# Side-chain replacements in an antibody Fv against a bacterial toxin

The target was a bacterial toxin: MPRFHLTRAAADDLTAIFLEGIEQFGLPQADAYHEGLSAIFAFLADYPHAARLREEISPPVRVHPYKAHLVIYDVGNEGEVIILRVRHGREDWTSSNYDG

The starting Fv, with its heavy chain (HC) and light chain (LC) each numbered sequentially, was: VH: QVQLVESGGGVVRPGRSLRLSCAASGFTFSSYSMNWVRQAPGKGLEWVAYISSDSSIIYYRDSVKGRFTISRDDSKNTLYLQMNSLRTEDTAVYYCARIGVYYYERYPLIGPMDVWGLGTTVTVSS VL: DIVMTQSPLSLSVTPGEPASISCRSSQSLINFIYENSLDWYLQKPGHSPQLLIYLVSNRFSGVPDRFSGSGSGTEYTLKISRVEAEDVGVYYCMQSDPTRYTFGQGTKLEIK

The two are predicted to dock like this:
């Protein structure tokens, strides 16, 4: 059983972060950042409620920071973690769709 | 019915250009990310290029980067591959493929290449 | 670069007998982003490829239940419990981690 799931939007977000990281900082730094995000996803899979549900956002989601980015996620009916988006903290992510 | 049909293949000399088209029908083209995949004569499958549904994410296999350009025109339901500076090793049947979506509960997860086109043949020779 | 290595590259099977195709990756496909992103495709003679199995073990719509997939890490297997004449073709595994989409070299299945 997967520890967590990625939406299409989250997968594309991660690809964009990786490619931008290569351009700006080179492959070793991009790899390290990607591994750090993967570790956050694994942590959230073990502790799905580590971030509170933000009911003020529509639809409600959970948000966990990693360096310059925010991991936006939800918890499925069976307790699985769903990574909805990975957005830069300076973006207006509260107006983005979270359905993938 | 869901269908992808490629066109624009042909025989060209090394260094020349070709533009491949992939016409989509039977589904909402603008909702899907797409791949180009090729197959050299008597050889296996090789991924070439990816484009996301909104064209914001594009990437290529290393051997074609800088020479090939993937694009899409959602108003025409058409995927394109502009192939410049063609080499003999680019000789292949080229397929377009739709990257499917599968749902886990209400969440649209990225899926496999669930619809493939018929293929168009590109031959690069002197 | 991930290399996907299939074995055998060719097999001949008597109808009704089982078949097994393995796919080995040069790196583990268990990463936290695209855990177990391994798909199987069949290319019948004269046709374009068609999806059989996605995410290691999920059969695509319309694929008979005699096809099954398993594996994790670096080793993955496609099994056909009872080979039928319509199963002839070339089978490919593929890892689908973005920027590194890679196919195995293919396994040709023939009927004896």
């Amino acid at each position: 059983m997967p520890r967590f799931h990625l939406t299409r939007a989250a997968a594309d977000d991660l690809t964009a972060i990786f490619l931008e990281g290569i351009e700006q900082f080179g492959l070793p730094q991009a790899d390290a950042y990607h591994e750090g995000l993967s570790a956050i996803f694994a942590f959230l899979a073990d502790y799905p409620h580590a971030a509170r549900l933000r009911e003020e956002i529509s639809p409600p989601v959970r948000v966990h920071p990693y360096k310059a980015h925010l991991v936006i996620y939800d918890v499925g009916n069976e307790g699985e973690v769903i990574i909805l988006r990975v957005r830069h903290g300076r973006e207006d992510w509260t107006s983005s769709n979270y359905d993938g | 019915q869901v269908q992808l049909v490629e066109s624009g293949g042909g025989v060209v000399r090394p260094g020349r250009s070709l533009r491949l088209s992939c016409a989509a029908s039977g589904f909402t083209f603008s909702s899907y990310s797409m791949n180009w995949v090729r197959q050299a004569p008597g050889k296996g499958l090789e991924w070439v290029a990816y484009i996301s549904s909104d064209s914001s994410i594009i990437y290529y296999r290393d051997s074609v980067k800088g020479r090939f350009t993937i694009s899409r025109d959602d108003s025409k339901n058409t995927l394109y591959l502009q192939m410049n500076s063609l080499r003999t090793e680019d000789t292949a049947v080229y397929y377009c493929a739709r990257i499917g979506v599968y749902y886990y509960e209400r969440y649209p997860l990225i899926g496999p290449m669930d619809v493939w086109g018929l293929g168009t043949t590109v031959t690069v020779s002197s | 670069d991930i290399v996907m290595t299939q074995s055998p590259l060719s097999l001949s099977v008597t109808p009704g007998e089982p078949a097994s195709i393995s796919c080995r990756s040069s790196q583990s496909l268990i990463n936290f982003i695209y855990e177990n992103s391994l798909d199987w495709y069949l290319q019948k003679p004269g046709h374009s490829p068609q999806l059989l199995i996605y995410l290691v073990s999920n059969r695509f719509s319309g694929v008979p239940d005699r096809f099954s997939g398993s594996g994790s890490g670096t080793e993955y297997t496609l099994k056909i419990s009872r080979v039928e004449a319509e199963d002839v073709g070339v089978y490919y595994c593929m890892q689908s981690d973005p920027t590194r989409y890679t196919f195995g070299q293919g396994t040709k299945l023939e009927i004896k």

All structures and effects described here were predicted by computation, and none was tested in an experiment.

## The heavy-chain loops

The first variant replaced HC Glu105 with Arg. The glutamate lay against target Gly76 and Asn77 and hydrogen-bonded to the Asn77 backbone, close to the like charge of target Glu80. The predicted outcome for engagement of the target was a large loss, and the starting design remained the running best. No reliable complex could be modelled. Any relief of charge repulsion was apparently outweighed, perhaps by loss of the hydrogen bond.

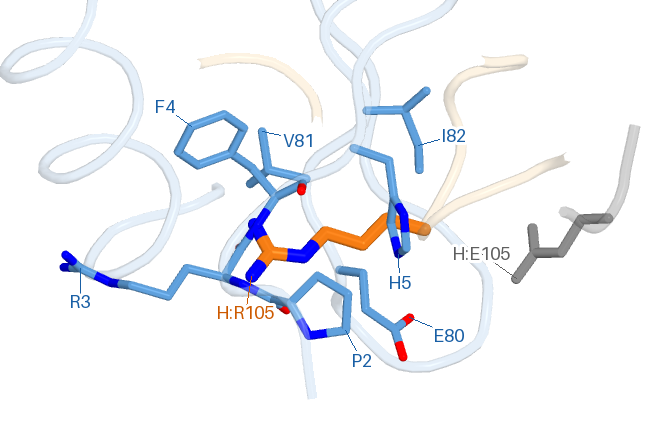
HC Glu105 to Arg is overlaid on the earlier pose, with the old side chain gray, the new one orange, and target residues including His5, Glu80 and Ile82 blue. These views use one predicted model apiece and draw its polar contacts as dashes; the discussion ignores those that don't recur across predictions.

HC Ser52 to Asn changed a residue that only grazed target Asp12. With this replacement introduced, the predicted affinity rose, and the variant became the running best. The asparagine packed against Asp12 and hydrogen-bonded to it, probably because its amide could reach a carboxylate too distant for the short serine.

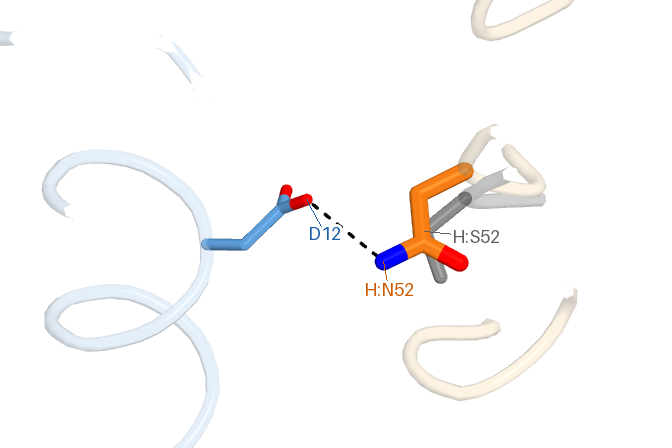
HC Ser52 to Asn is shown beside target Asp12.

The next variant combined HC Ile57 to Leu, HC Pro108 to Ser and HC Leu109 to Asp. On the target, the isoleucine touched Asp12, Thr15 and Ala16, and the leucine touched His5 and Thr7. The proline met target Asp99 and shared a backbone-to-backbone hydrogen bond with Arg8. The prediction was that this variant might well bind far less avidly, and it was set aside. It had no dependable placement on the toxin. A looser loop or a partly buried charge could have been responsible, but the effects were not separable.

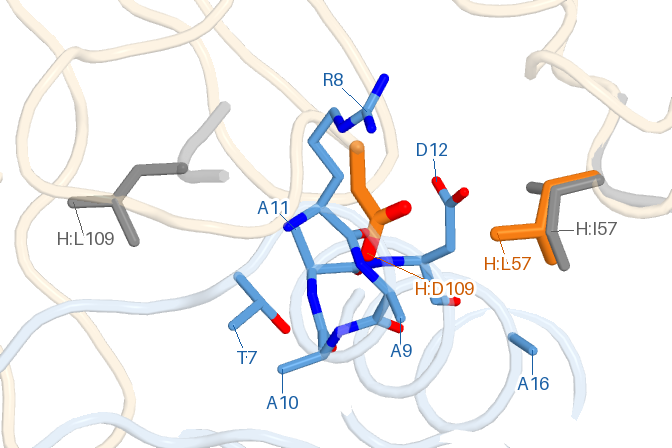
HC Ile57 to Leu and HC Leu109 to Asp are overlaid on the earlier pose near target Thr7, Arg8, Asp12 and Ala16.

## Around the target's Asp12 helix

HC Ile110 to Arg was tried with LC Ile30 to Tyr and LC Asn31 to Ser. HC Ile110 rested on target Arg8 and Ala11, LC Ile30 had no consistent contact, and LC Asn31 brushed target Glu35 and Ser38. The takeaway was that predicted binding improved, and all three replacements entered the running best. The arginine formed a salt bridge with target Asp12, the tyrosine lay against target Phe18, and the serine made no lasting contact. Nearby, LC Phe32 gained contact with target Ser38. Both charge pairing and aromatic packing plausibly helped, although neither was tested alone.

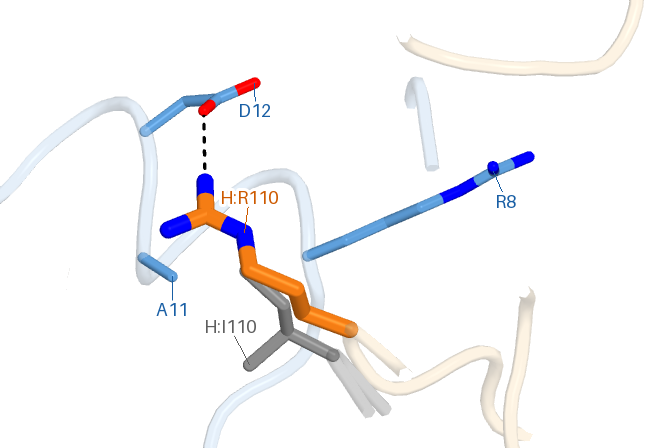
HC Ile110 to Arg is shown with target Arg8, Ala11 and Asp12.

HC Asn52 to Phe, HC Leu109 to Lys and LC Tyr30 to Asn altered residues that contacted target Asp12, His5 and Phe18, respectively. Together they were expected to weaken the complex greatly, and none was kept. The bound arrangement was too uncertain to interpret. Phenylalanine cannot supply the amide's hydrogen bond, and the other replacements put polar groups at packing sites, so any of the three might have contributed.

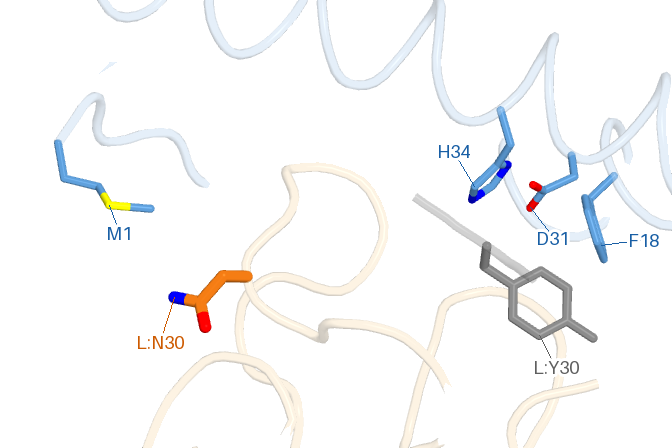
LC Tyr30 to Asn is overlaid on the earlier pose near target Phe18, Asp31 and His34.

Another variant carried HC Asn52 to Val, HC Tyr59 to Pro and HC Tyr104 to Leu. The asparagine hydrogen-bonded to target Asp12, and HC Tyr59 covered target Thr15 and Leu19. HC Tyr104 lay against target His5, Glu80 and Ile82, with a hydrogen bond to Glu80. The computed verdict was a probable impairment, so the running best stood. The valine and leucine kept the packing partners but lost the hydrogen bonds, and the proline scarcely reached the helix. LC Phe32 also left target Ser38, and HC Glu105 sat near the like charge of target Glu80. The lost hydrogen bonds and thinner helix coverage offered a likely joint explanation.

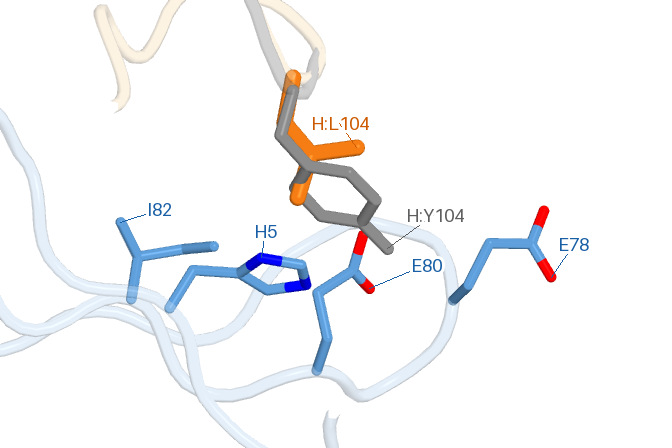
HC Tyr104 to Leu is shown with target His5, Glu78, Glu80 and Ile82.

## CDR-H3 and the target's strands and loops

HC Tyr107 to Asn replaced a residue that hydrogen-bonded to target Asp74 and lay across the strand residues Asp74, Ile82 and Leu84. The predicted outcome for target engagement was a large loss, and the tyrosine stayed. No trustworthy complex emerged. Asparagine can form hydrogen bonds, but it was probably too short and polar to reach the aspartate and cover the hydrophobic pair.

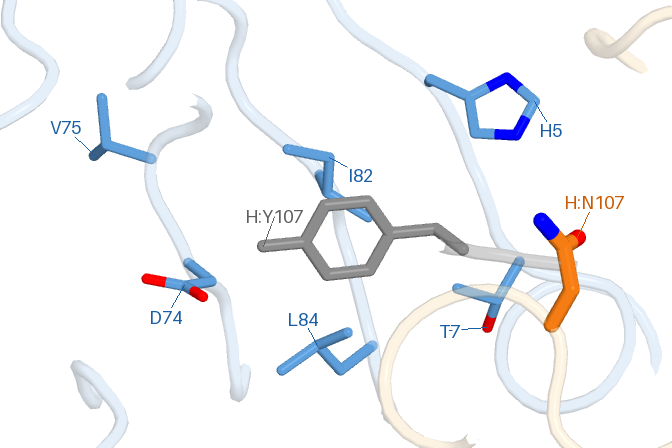
HC Tyr107 to Asn is shown with target residues including Asp74, Ile82 and Leu84.

HC Ser33 to Gly, HC Pro108 to Ala and LC Tyr30 to Thr came next. The serine had no regular partner, the proline's backbone bonded to that of target Arg8, and the tyrosine touched target Phe18. With these introduced, the modelled affinity fell sharply, and the variant was dropped. Its position on the toxin was unresolved. Added loop flexibility and the missing aromatic ring were both possible causes.

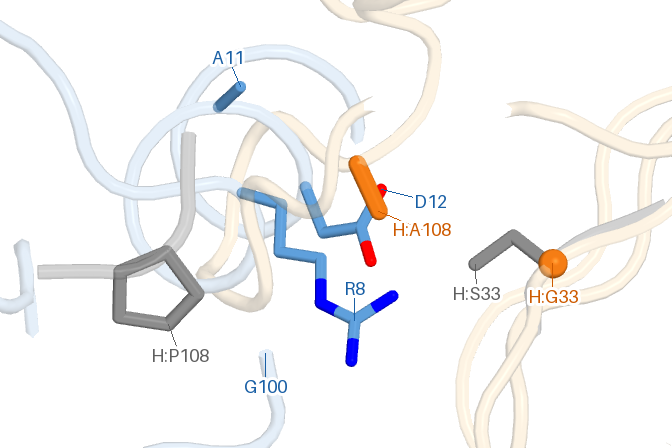
HC Pro108 to Ala and HC Ser33 to Gly are overlaid on the earlier pose near target Arg8, Ala11, Asp12 and Gly100.

HC Leu109 to Tyr changed a side chain that rested on target His5. By prediction, the Fv might well bind much less avidly, so the leucine was retained. There was no reliable structure to inspect, but the result suggested that the space beside His5 suited a branched aliphatic group better than a long, rigid ring.

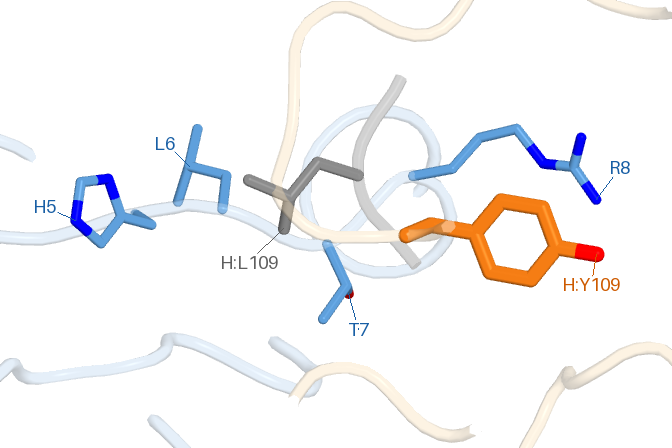
HC Leu109 to Tyr is shown with target His5, Leu6, Thr7 and Arg8.

## CDR-H1, CDR-H2 and the neighbouring loops

HC Ser31 to Gly removed the side chain of a residue whose backbone hydrogen-bonded to target Arg8. The takeaway here was that predicted binding held about steady, and the running best kept its serine. The hydrogen bond survived, presumably because it needed no side chain at this position. LC Phe32 lost contact with target Ser38, and HC Glu105 approached target Glu80, at no evident net cost.

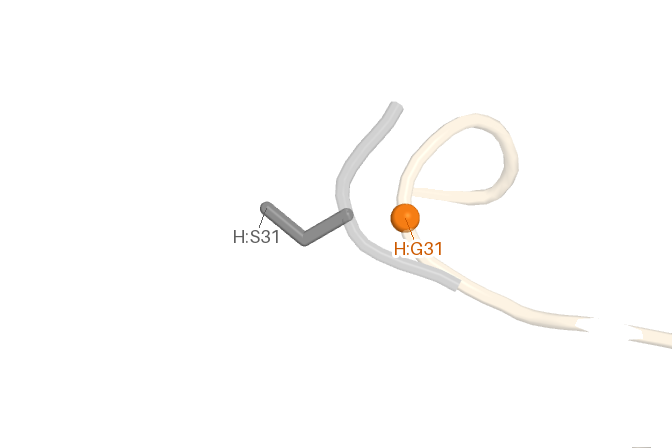
HC Ser31 to Gly is shown with no target residue close enough to be drawn.

HC Ser56 to Lys placed a charge at a position without a stable target contact. It was expected to leave the complex essentially unchanged and was not carried forward. The lysine found no steady partner either and probably remained in solvent.

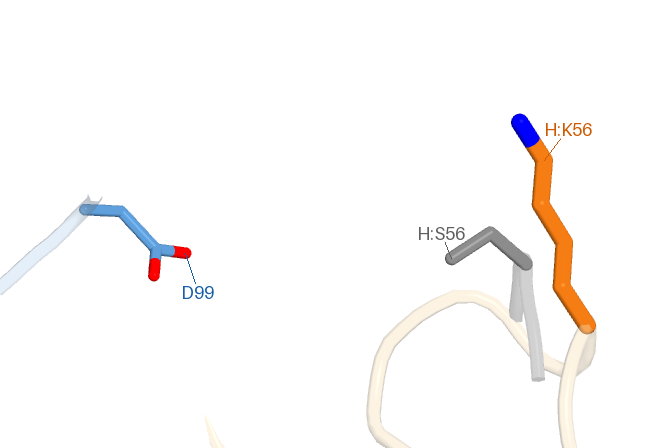
HC Ser56 to Lys is shown with target Asp99.

HC Tyr104 to Glu was combined with HC Pro108 to Asn and LC Pro98 to Tyr. HC Tyr104 contacted target His5, Glu80 and Ile82, HC Pro108 bonded to the target backbone at Arg8, and LC Pro98 touched target Thr15. The computed verdict was a probable severe impairment, which left the running best in place. The Fv could not be placed with confidence. Repulsion between the new glutamate and target Glu80 was one candidate cause, and the loss of either proline was another.

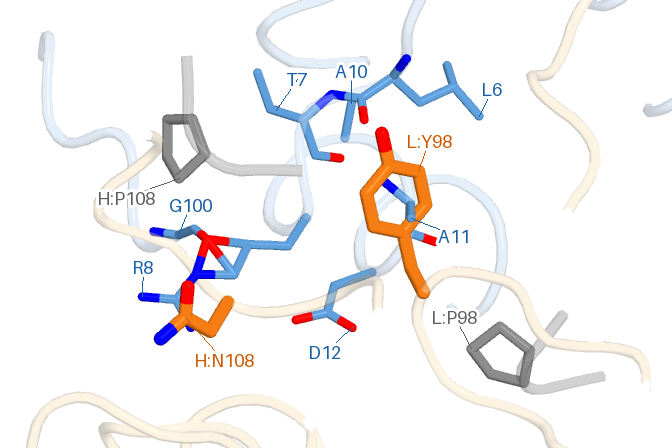
LC Pro98 to Tyr and HC Pro108 to Asn are overlaid on the earlier pose near target Arg8, Ala11, Asp12 and Gly100.

HC Ile57 to Leu was then tried alone. In the running best, the isoleucine touched only target Asp12. The predicted outcome for engagement was an improvement, and this variant became the running best. The leucine lay against target Asp12, Thr15 and Ala16, suggesting that moving the branch point outward gave a better fit to the helix. The earlier loss with this replacement therefore more likely arose from the accompanying changes at HC positions 108 and 109, although the background had also changed.

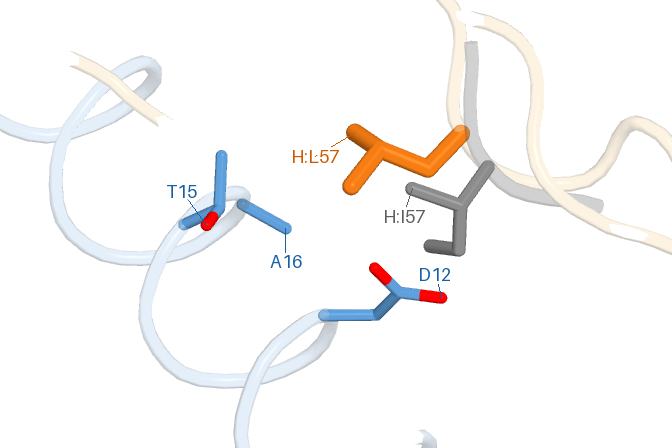
HC Ile57 to Leu is shown with target Asp12, Thr15 and Ala16.

## The heavy chain around target Arg8 and Asp74

HC Pro108 to Asn was also tried alone. The proline made its backbone hydrogen bond with target Arg8 and now touched target Gly100. With asparagine introduced, the predicted affinity fell steeply, and the proline was kept. No credible bound structure was obtained. Because proline's ring restricts the backbone, it may have held CDR-H3 in a shape that fitted the toxin.

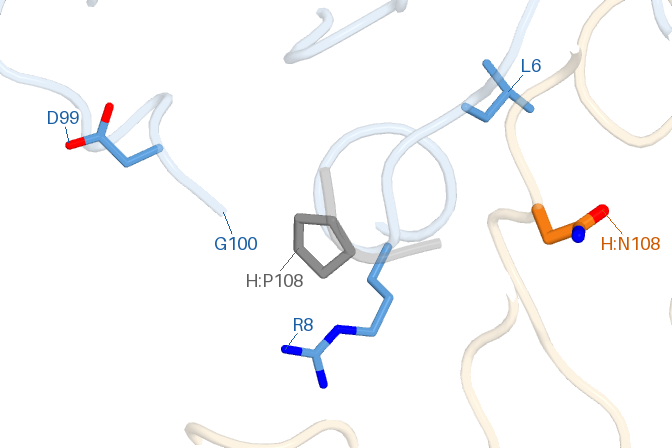
HC Pro108 to Asn is overlaid on the earlier pose near target Leu6, Arg8, Asp99 and Gly100.

HC Tyr50 to His, HC Glu105 to Gln and HC Tyr107 to Met changed residues that hydrogen-bonded to target Asp12, the Asn77 backbone and Asp74, respectively. HC Tyr107 also covered target Ile82 and Leu84. The modelling indicated that this variant might well bind far less avidly, and it was not adopted. Its contacts could not be assigned reliably. Methionine lacks tyrosine's hydroxyl and histidine has a shorter reach, so several polar contacts may have suffered at once.

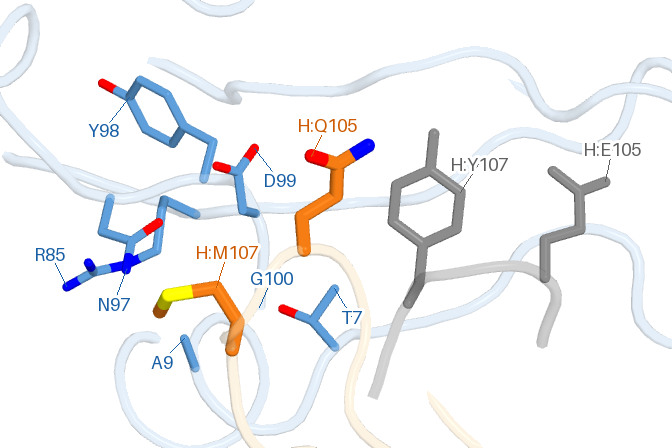
HC Tyr107 to Met and HC Glu105 to Gln are overlaid on the earlier pose near target Thr7, Arg85, Tyr98 and Asp99.

HC Pro108 to Asp again replaced the residue beside target Arg8 and Gly100. The takeaway was that predicted binding deteriorated greatly, and the running best was unchanged. Yet the aspartate kept both contacts and added a salt bridge to Arg8. Elsewhere, HC Tyr107 gained contact with target Thr7 and LC Thr99 with target Leu19, while HC Asn52 lost its packing against target Asp12. These contacts did not explain so large a loss, which may again have reflected the missing backbone restraint.

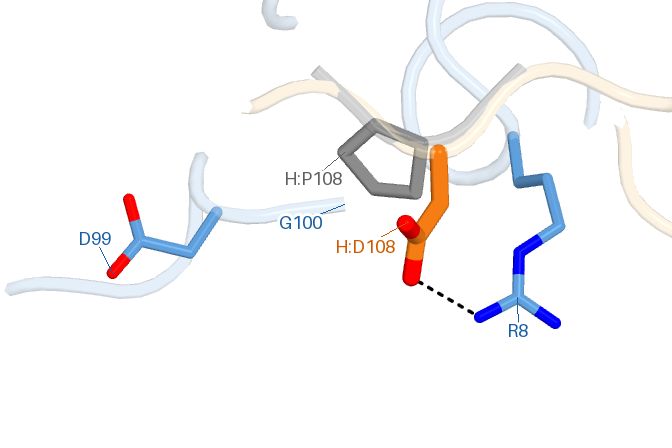
HC Pro108 to Asp is shown with target Arg8, Asp99 and Gly100.

HC Asn52 to His was combined with HC Glu105 to Ala and HC Leu109 to His. On the target, the asparagine bonded to Asp12, the glutamate met Gly76 and Asn77, and the leucine touched His5. The set was expected to weaken the complex severely and was discarded. No secure binding geometry was found, so no single cause could be assigned, although HC positions 105 and 109 had each been sensitive to a lone replacement.

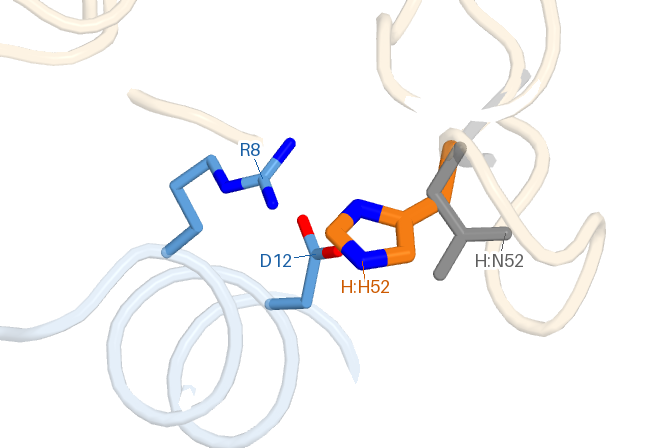
HC Asn52 to His is overlaid on the earlier pose near target Arg8 and Asp12.

## The whole interface

The best design overall carried HC Ser52 to Asn, HC Ile57 to Leu, HC Ile110 to Arg, LC Ile30 to Tyr and LC Asn31 to Ser. It was predicted to bind far better than the starting Fv, through a confidently modelled interface.

Its sequence was: VH: QVQLVESGGGVVRPGRSLRLSCAASGFTFSSYSMNWVRQAPGKGLEWVAYINSDSSLIYYRDSVKGRFTISRDDSKNTLYLQMNSLRTEDTAVYYCARIGVYYYERYPLRGPMDVWGLGTTVTVSS VL: DIVMTQSPLSLSVTPGEPASISCRSSQSLYSFIYENSLDWYLQKPGHSPQLLIYLVSNRFSGVPDRFSGSGSGTEYTLKISRVEAEDVGVYYCMQSDPTRYTFGQGTKLEIK

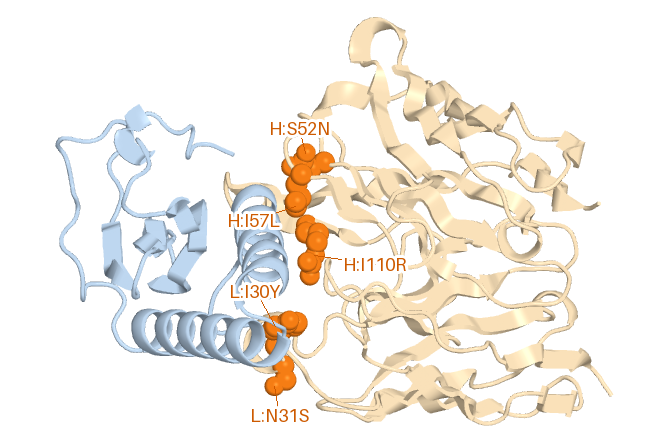
The final complex is shown with the target pale blue, the binder pale orange, and side chains that differ from the start as orange spheres.

Along the target helix, the predictions favored hydrogen-bond donors that reached Asp12, namely HC Tyr50 and HC Asn52, with HC Leu57 and HC Tyr59 covering target Thr15, Ala16 and Leu19. HC Arg110, LC Tyr30 and LC Ser31 were favored only as a group, and their contacts were less certain. In the final model the arginine's salt bridge was no longer evident, and the tyrosine had shifted to target Asp31 and His34. The hydrophobic LC Phe32 and LC Ile33 covered the surface around target Ser38 but were never varied.

In CDR-H3, the predictions favored glutamate at HC 105 against the backbone of target Asn77, tyrosine at HC 107 across target Asp74, Ile82 and Leu84, proline at HC 108 beside target Arg8, and leucine at HC 109 against target His5. Tyrosine at HC 104, bonded to target Glu80, also appeared preferable, though only from combined variants. The replacements at HC 31 and HC 56 made little difference. The changes to avoid, by these predictions, were reversing the charge at HC 105, shrinking the aromatic side chain at HC 107, putting a large ring at HC 109, and giving up HC Pro108, even in exchange for a salt bridge.